# Substitutions in a minibinder against a Pseudomonas TetR/AcrR regulator

The target was a TetR/AcrR family transcriptional regulator from Pseudomonas, and the binder was a 73-residue miniprotein. All structures and binding changes described here were computed, not measured.

Target sequence: MRVLTDAKRDAIIDAAAQVFQEDGFEAASMAAIAARVGGSKSTLYRYYNSKEALFVAVSSKAAKSQLLPSLEKLLATEDKDLSTVLTAFGKATLSVVASEAMIKTLRTVISESGRSDIGMLFHEAGPRIAFKLLADFFSVHMDAGSMRRADPDIVTRHLIALFDSETVFPRLMGIRDALTADEIDSAVERAVETFVRGYSV

Starting design: GEEEKQAALRELERTFQINKAGIESYFADLIARLKADPRSTPEQIKAARVGFAKSWIALFIETADIWMAIKHA

Backbone model:
């Protein structure tokens, strides 16, 4: 059996990103991606067994590079004021998640989720990890007495739902075009105000 | 099989909790020592907090990667 390498995997992801950008998800093919990377379709299938799995790999690599700094900043902060730290986190995060590129990705995942496991794959590749990190962050605050005690998984879902309500959701539905930085900032401020009022001691 | 898969997941959870506690203890102690030392700079304390955040995130990502490998084996 041939040994899979990180260098080859990265080359496949880069080629796939180009093909998805150029052709869109529906028109993109494993054959076109294999041709772009300069290898066989058979070799490509050893790394990724479907277009869906490859799309998720491309999307999660891009999302991680853009979103990990905001999680790092949240976890590294000395500031104990939840309103301040969650506002900064929300502004940084939503500037990425509500971007045109991310909305296109999310729409693709949603539209395909009824006919494949792409939604599960997408969640496992990034969102699941972020949710667990946030839940742990909230557990620490609850233990410290700076938040009232509640199920940290539910608390995390409530925060994300509030962030998404004025931004990601209208964008996904096509009700809104791109948001300005000021619109994102204002939406985050309202979301955090509501969240903190609901979960303060 | 399924029994082997469940045993691997239990061991992953055990290892995760040990490593998590280790990271918490190491960085809490380091930050406390830096704060108590008048020669320490704000930049040194910030670097320790960033080190904690990086180690924490890496633990969660690494654990999630192993979890996915076990679950989908």
């Amino acid at each position: 059996m041939r040994v899979l390498t990180d260098a080859k995997r990265d080359a496949i992801i880069d080629a796939a990103a180009q093909v998805f950008q150029e052709d869109g998800f529906e028109a993109a093919s494993m054959a076109a991606i294999a041709a772009r990377v300069g290898g066989s379709k058979s070799t490509l299938y050893r790394y990724y067994n479907s277009k869906e799995a490859l799309f998720v790999a491309v999307s999660s690599k891009a999302a991680k590079s853009q979103l990990l700094p905001s999680l790092e900043k949240l976890l590294a902060t000395e500031d104990k004021d939840l309103s301040t730290v969650l506002t900064a986190f929300g502004k940084a995060t939503l500037s990425v998640v509500a971007s045109e590129a991310m909305i296109k990705t999310l729409r693709t995942v949603i539209s395909e989720s009824g006919r494949s496991d792409i939604g599960m794959l997408f969640h496992e590749a990034g969102p699941r990890i972020a949710f667990k990190l946030l839940a742990d962050f909230f557990s620490v605050h609850m233990d410290a007495g700076s938040m009232r005690r509640a199920d940290p998984d539910i608390v995390t879902r409530h925060l994300i739902a509030l962030f998404d309500s004025e931004t990601v959701f209208p964008r996904l539905m096509g009700i809104r075009d791109a948001l300005t930085a000021d619109e994102i900032d204002s939406a985050v401020e309202r979301a955090v105000e509501t969240f903190v009022r609901g979960y303060s001691v | 099989g399924e029994e082997e898969k469940q045993a691997a997941l239990r061991e992953l959870e055990r290892t995760f909790q040990i490593n998590k506690a280790g990271i918490e203890s190491y960085f809490a102690d380091l930050i406390a020592r830096l704060k108590a030392d008048p020669r320490s700079t704000p930049e040194q304390i910030k670097a320790a907090r960033v080190g904690f955040a990086k180690s924490w995130i890496a633990l969660f990502i690494e654990t999630a990667d192993i979890w996915m490998a076990i679950k989908h084996a």

The starting design laid its second helix across a mostly helical surface. In the middle, binder residues A53, W56, I57, F60, I61 and A64 covered a hydrophobic patch formed by target L68, L71, L75, I129 and L133. At one end, binder R49 met target A76 and the loop residues T77 and E78. At the other, binder W67, M68, K71 and H72 gathered around target E124. Salt bridges joined binder K20, K35, K54 and K71 to target D136, E78, E72 and E124, respectively.

Each variant was made from, and compared with, the baseline, meaning the best design up to that point.

1. The M68R variant's predicted affinity sank far below the baseline. Binder M68, near the end of helix 2, had rested against target E124. An arginine might seem a natural partner for that glutamate, but the variant could not be placed reliably on the target, so its contacts offered no explanation.

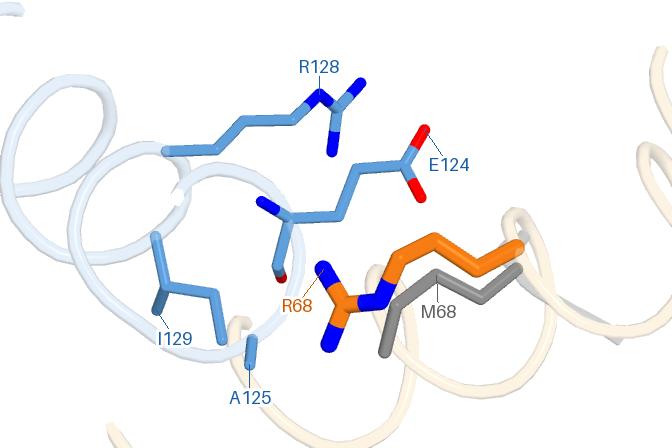
M68R laid onto the baseline pose near target E124 and R128, with the old side chain gray, the new one orange and target residues blue. Here and below, any dashes link polar atoms that lie close in one sampled model; the text goes by what most predictions agree on, which may be fewer bonds.

2. For A53R, the computed change in binding was a large decrease. The small binder alanine had nestled against target E72, L75 and A76. No dependable pose emerged with arginine, whose long side chain probably did not fit where the helices came so close.

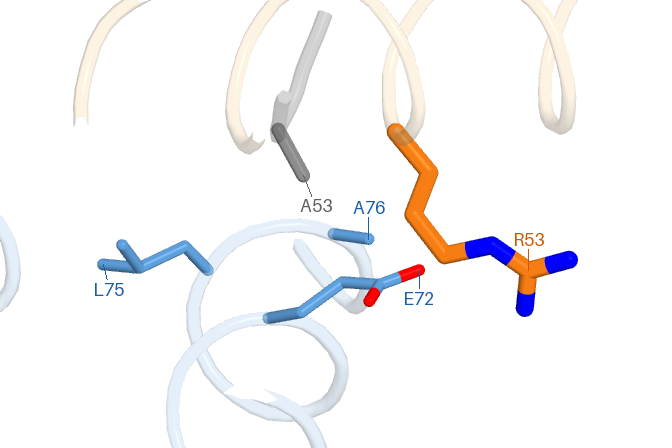
A53R beside target E72, L75 and A76.

3. Relative to the baseline, R49G with W67N greatly weakened the modelled association. Binder R49 had hydrogen-bonded to the backbone of target A76 and T77, while binder W67 had lain against target E124 and R128. The new binding geometry was uncertain. Trimming both ends of the interface may have loosened it, but neither substitution could be blamed individually.

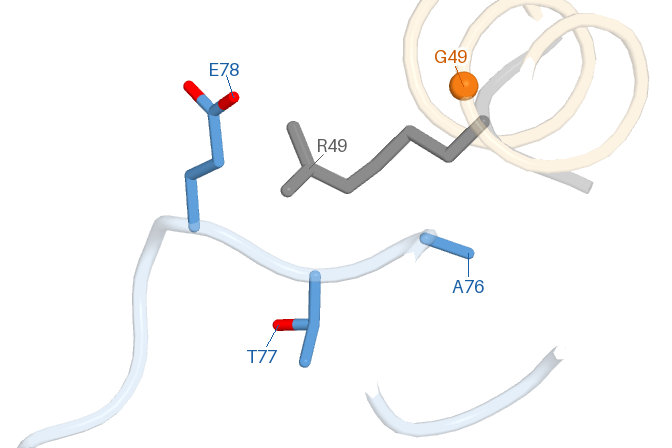
R49G beside target A76, T77 and E78.

4. With F52H in place, the binder was expected to bind far worse. Binder F52 had only grazed target L75, and the variant had no trustworthy pose, so direct contacts did not explain the loss. The phenylalanine may instead have supported the binder's own fold.

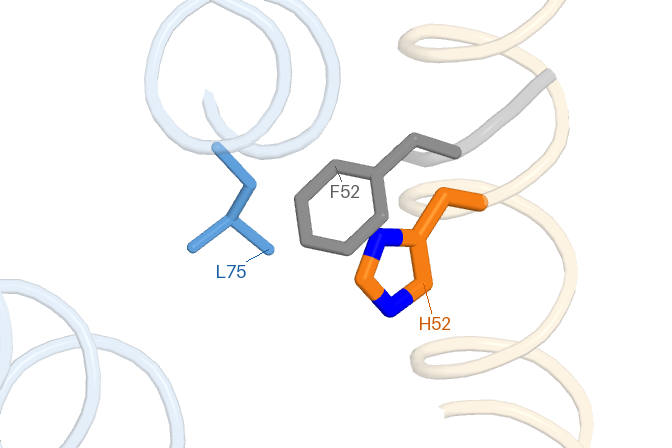
F52H beside target L75.

5. Much tighter binding was computed for A64D. Binder A64 had simply touched target I129. Aspartate kept that contact and added salt bridges to target R128 and K132, although binder W67, K71 and H72 lost their contacts with target E124. Reaching the basic patch with a polar group apparently outweighed those losses, and this variant became the baseline.

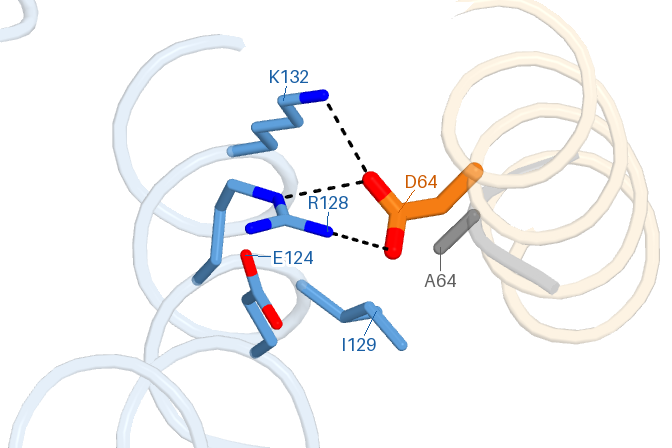
A64D among target E124, R128, I129 and K132.

6. The V50Q variant was predicted to bind about as strongly as the baseline. Valine and glutamine alike merely brushed target A76, suggesting that this peripheral position contributed little. Binder K54 lost its packing against target E72 at no evident cost. The substitution was not kept.

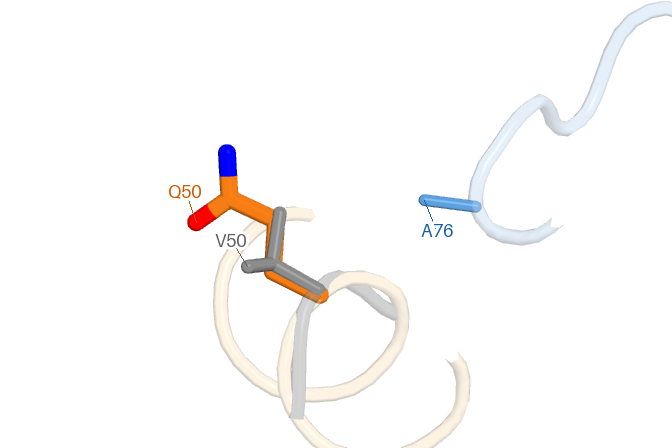
V50Q beside target A76.

7. The F60K variant's modelled affinity fell far below the baseline. The ring of binder F60 had lain against target K132, L133 and D136, and the lysine variant could not be positioned with confidence. It probably sacrificed hydrophobic packing while bringing a positive charge toward target K132.

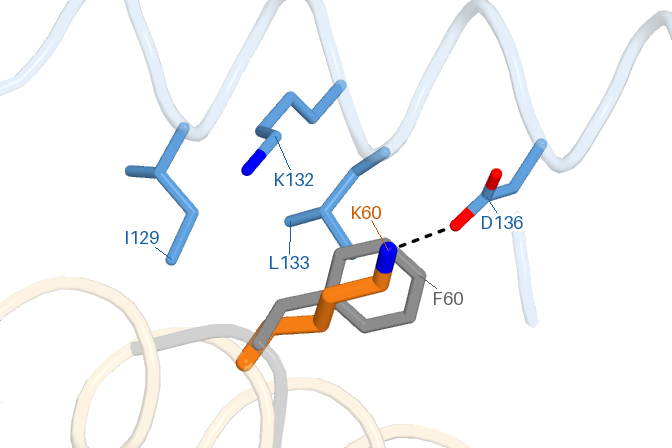
F60K among target I129, K132, L133 and D136.

8. The predicted effect of I57T was a large drop in binding. Binder I57 had sat centrally against target L71, E72, L75 and L133, whereas threonine reached only E72. Binder K54 also stopped packing against that glutamate. Threonine seemed too small and polar to cover the target's leucines.

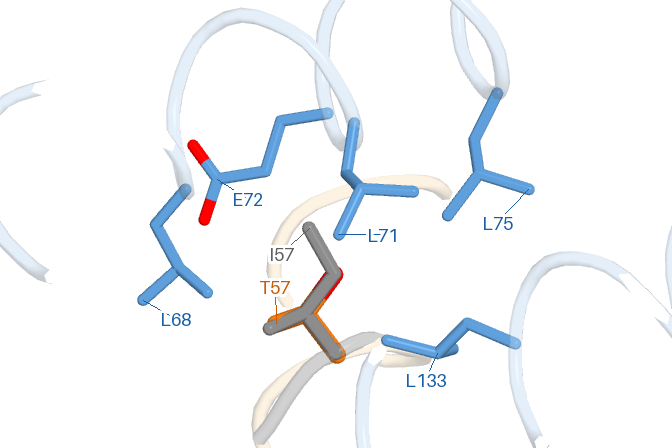
I57T among target L68, L71, E72, L75 and L133.

9. Compared with the baseline, K54H sharply weakened the computed association. Binder K54 had lain along target E72 and formed a salt bridge with it. Histidine is shorter and mostly uncharged at neutral pH, so it probably could not replace that pairing, though no reliable pose was available to confirm this.

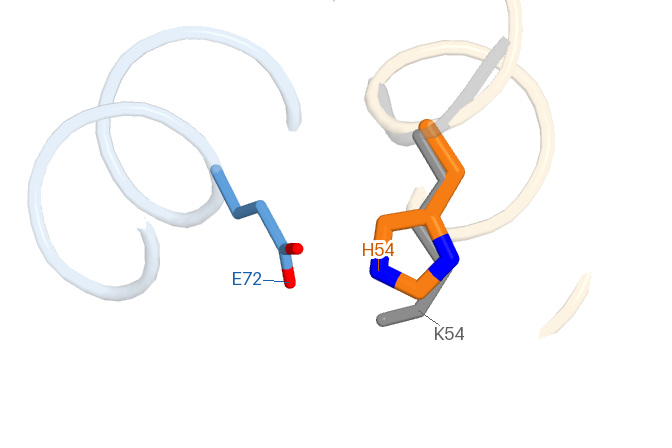
K54H laid onto the baseline pose beside target E72.

10. Carrying R49H and D64S, the binder was expected to bind much worse. Binder H49 still met target A76 and E78 and gained a hydrogen bond to E78. Binder S64 touched target I129 but lacked the salt bridges to R128 and K132. Elsewhere, binder W67 and H72 regained target E124, while binder W56 lost its hydrogen bond to target D136 and binder I61 left target I129. The short serine was a plausible cause, but this pair did not isolate it.

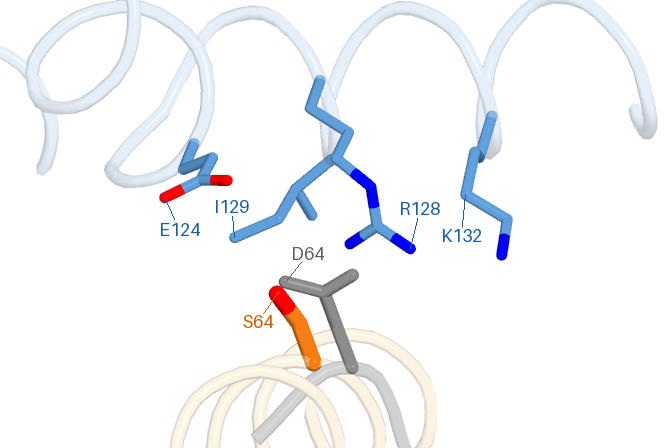
D64S among target E124, R128, I129 and K132.

11. For E24H with W56L, the calculation gave tighter binding. On helix 1, binder E24 had made no lasting target contact, whereas histidine hydrogen-bonded to target D136. On helix 2, leucine gave up the tryptophan's contacts with D136 and settled against target L75 and L133, while binder I57 lost touch with target L71. The new residues may have divided the tryptophan's polar and hydrophobic roles, although their separate contributions were unknown. Both entered the baseline.

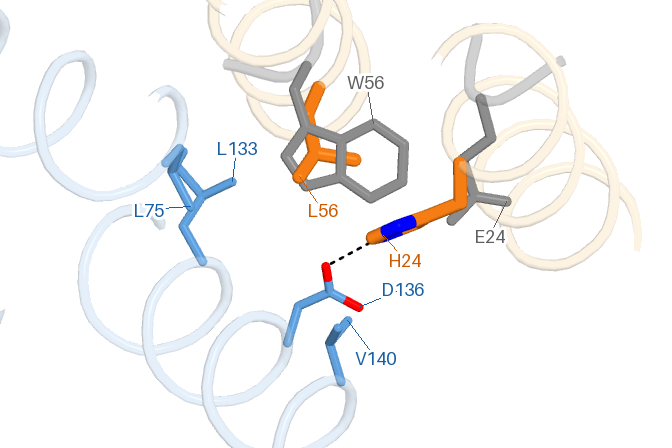
W56L and E24H near target L75, L133, D136 and V140.

12. The variant combining F52N and F60E was predicted to bind more weakly than the baseline. Binder N52 made no persistent target contact. Binder E60 still lay against target K132 and L133 but no longer D136, and binder L56 lost target L75 and L133. Replacing aromatic rings with polar groups probably loosened the hydrophobic center, though either substitution could have been responsible.

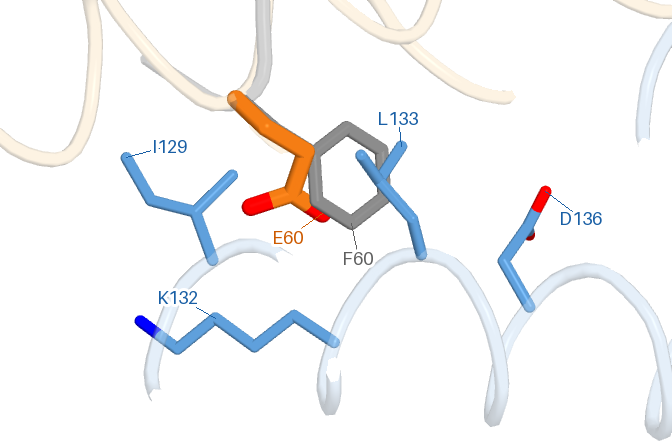
F60E among target I129, K132, L133 and D136.

13. The A53E variant's computed affinity dropped far below the baseline. Glutamate still touched target L75 and A76 but brought its negative charge close to target E72. Binder K54 lost its packing and salt bridge with E72, and binder R49 came away from target A76. Repulsion probably contributed, but since arginine had also fared badly here, limited room was the likelier common cause.

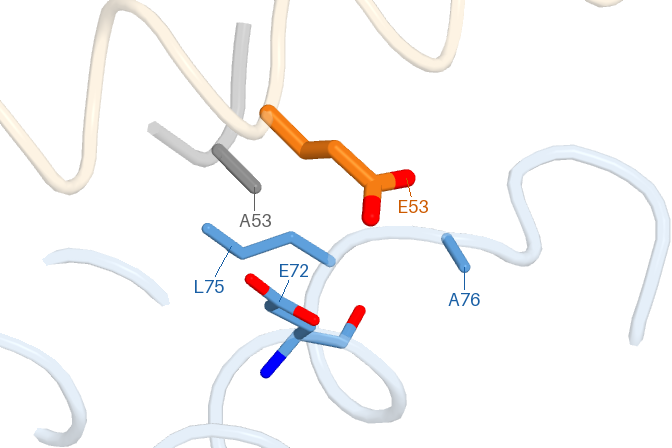
A53E beside target E72, L75 and A76.

14. For R49H alone, predicted binding was essentially unchanged. Histidine rested against target A76 and E78 as arginine had, although binder L56 lost contact with target L75. The baseline kept R49. This tolerance pointed to D64S as the main liability in variant 10, with the caveat that the baseline had since changed.

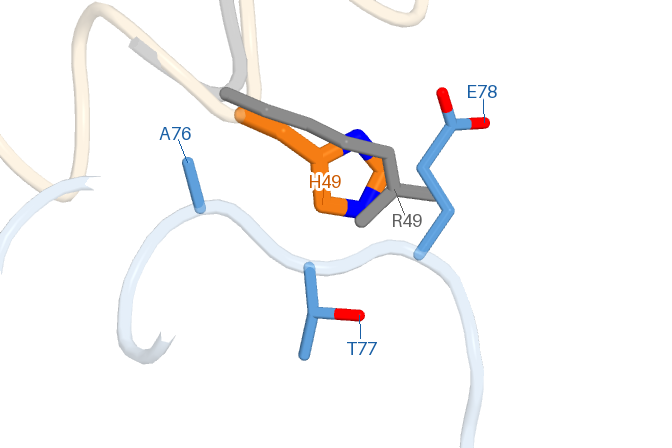
R49H beside target A76, T77 and E78.

15. Relative to the baseline, W67Q did not appreciably alter the modelled association. Binder W67 had leaned on target R128, whereas glutamine only skimmed target K132. The large ring therefore seemed dispensable in this background, but replacing it offered no advantage, and W67 stayed.

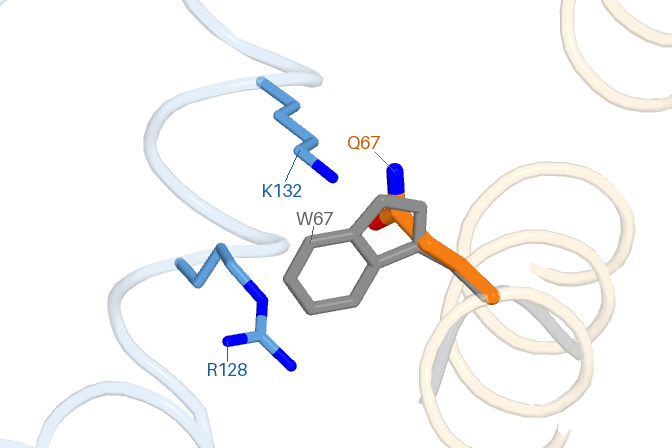
W67Q beside target R128 and K132.

16. With D64N in place, the binder was expected to bind better. Asparagine gave up the salt bridges to target R128 and K132, but hydrogen-bonded to R128 and the backbone of target E124 while still touching I129. Binder I57 regained target L71, and binder W67 and H72 regained target E124. Unlike a carboxylate, an amide can donate as well as accept hydrogen bonds, which may have seated the helix better. This variant became the baseline.

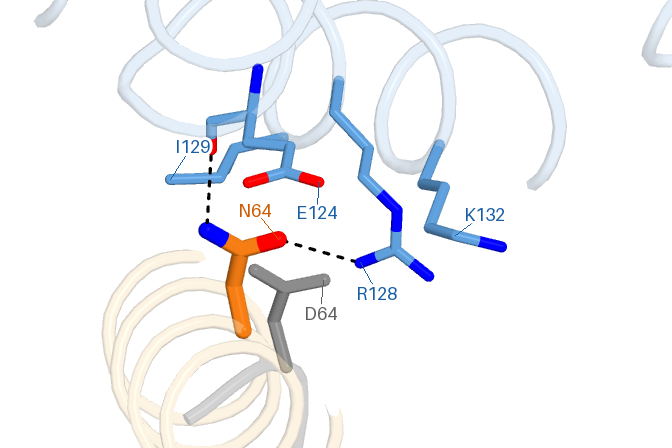
D64N among target E124, R128, I129 and K132.

17. For K20E with N64D, much weaker binding was computed. Binder K20 had formed a salt bridge with target D136, and glutamate put a like charge there instead. Binder D64 paired with target R128 but lost the backbone hydrogen bond, and the contacts just regained by binder I57, W67 and H72 disappeared. The drop was larger than undoing variant 16 would suggest, so K20E probably added its own cost. Neither substitution was kept.

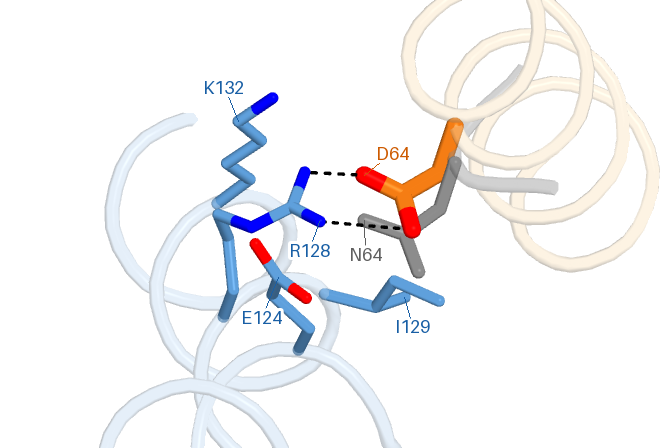
N64D among target E124, R128, I129 and K132.

The best design overall was variant 16, which differed from the start by E24H, W56L and A64N. Its interface was modelled with confidence, and its predicted binding was far stronger than that of the starting design.

Final design: GEEEKQAALRELERTFQINKAGIHSYFADLIARLKADPRSTPEQIKAARVGFAKSLIALFIETNDIWMAIKHA

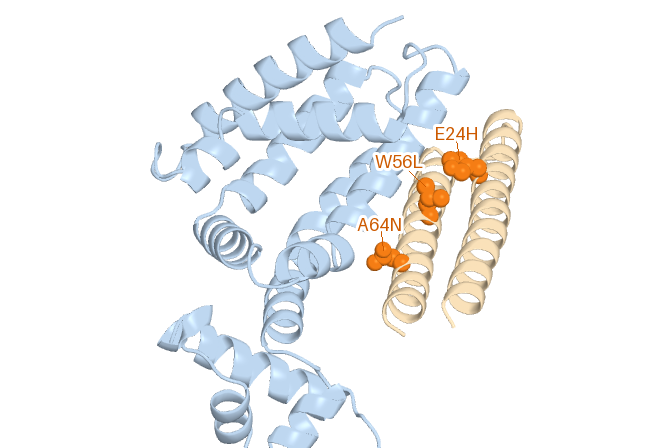
The final complex, with the target pale blue, the binder pale orange and the side chains from E24H, W56L and A64N as orange spheres.

Against this target, the predictions favored a helix with a closely fitted hydrophobic center. That meant a small alanine at binder position 53, isoleucine at 57 against the target's leucines, and phenylalanine at 60 over target L133. Leucine at binder position 56 was favored together with histidine at 24, which reached target D136.

Around that center, the predictions favored lysines at binder positions 54 and probably 20, opposite target E72 and D136. Binder position 64 called for a polar side chain able to reach target R128, with asparagine preferred to aspartate, apparently because it also bonded to the target backbone. The edges were more forgiving, accepting histidine at binder position 49 and glutamine at 50 or 67.

The substitutions to avoid, by these predictions, were larger charged residues at binder position 53, a small polar residue at 57, charge at 60, histidine at 54 and probably an acid at 20. Binder F52 and M68 were also best retained, even though their target contacts looked modest.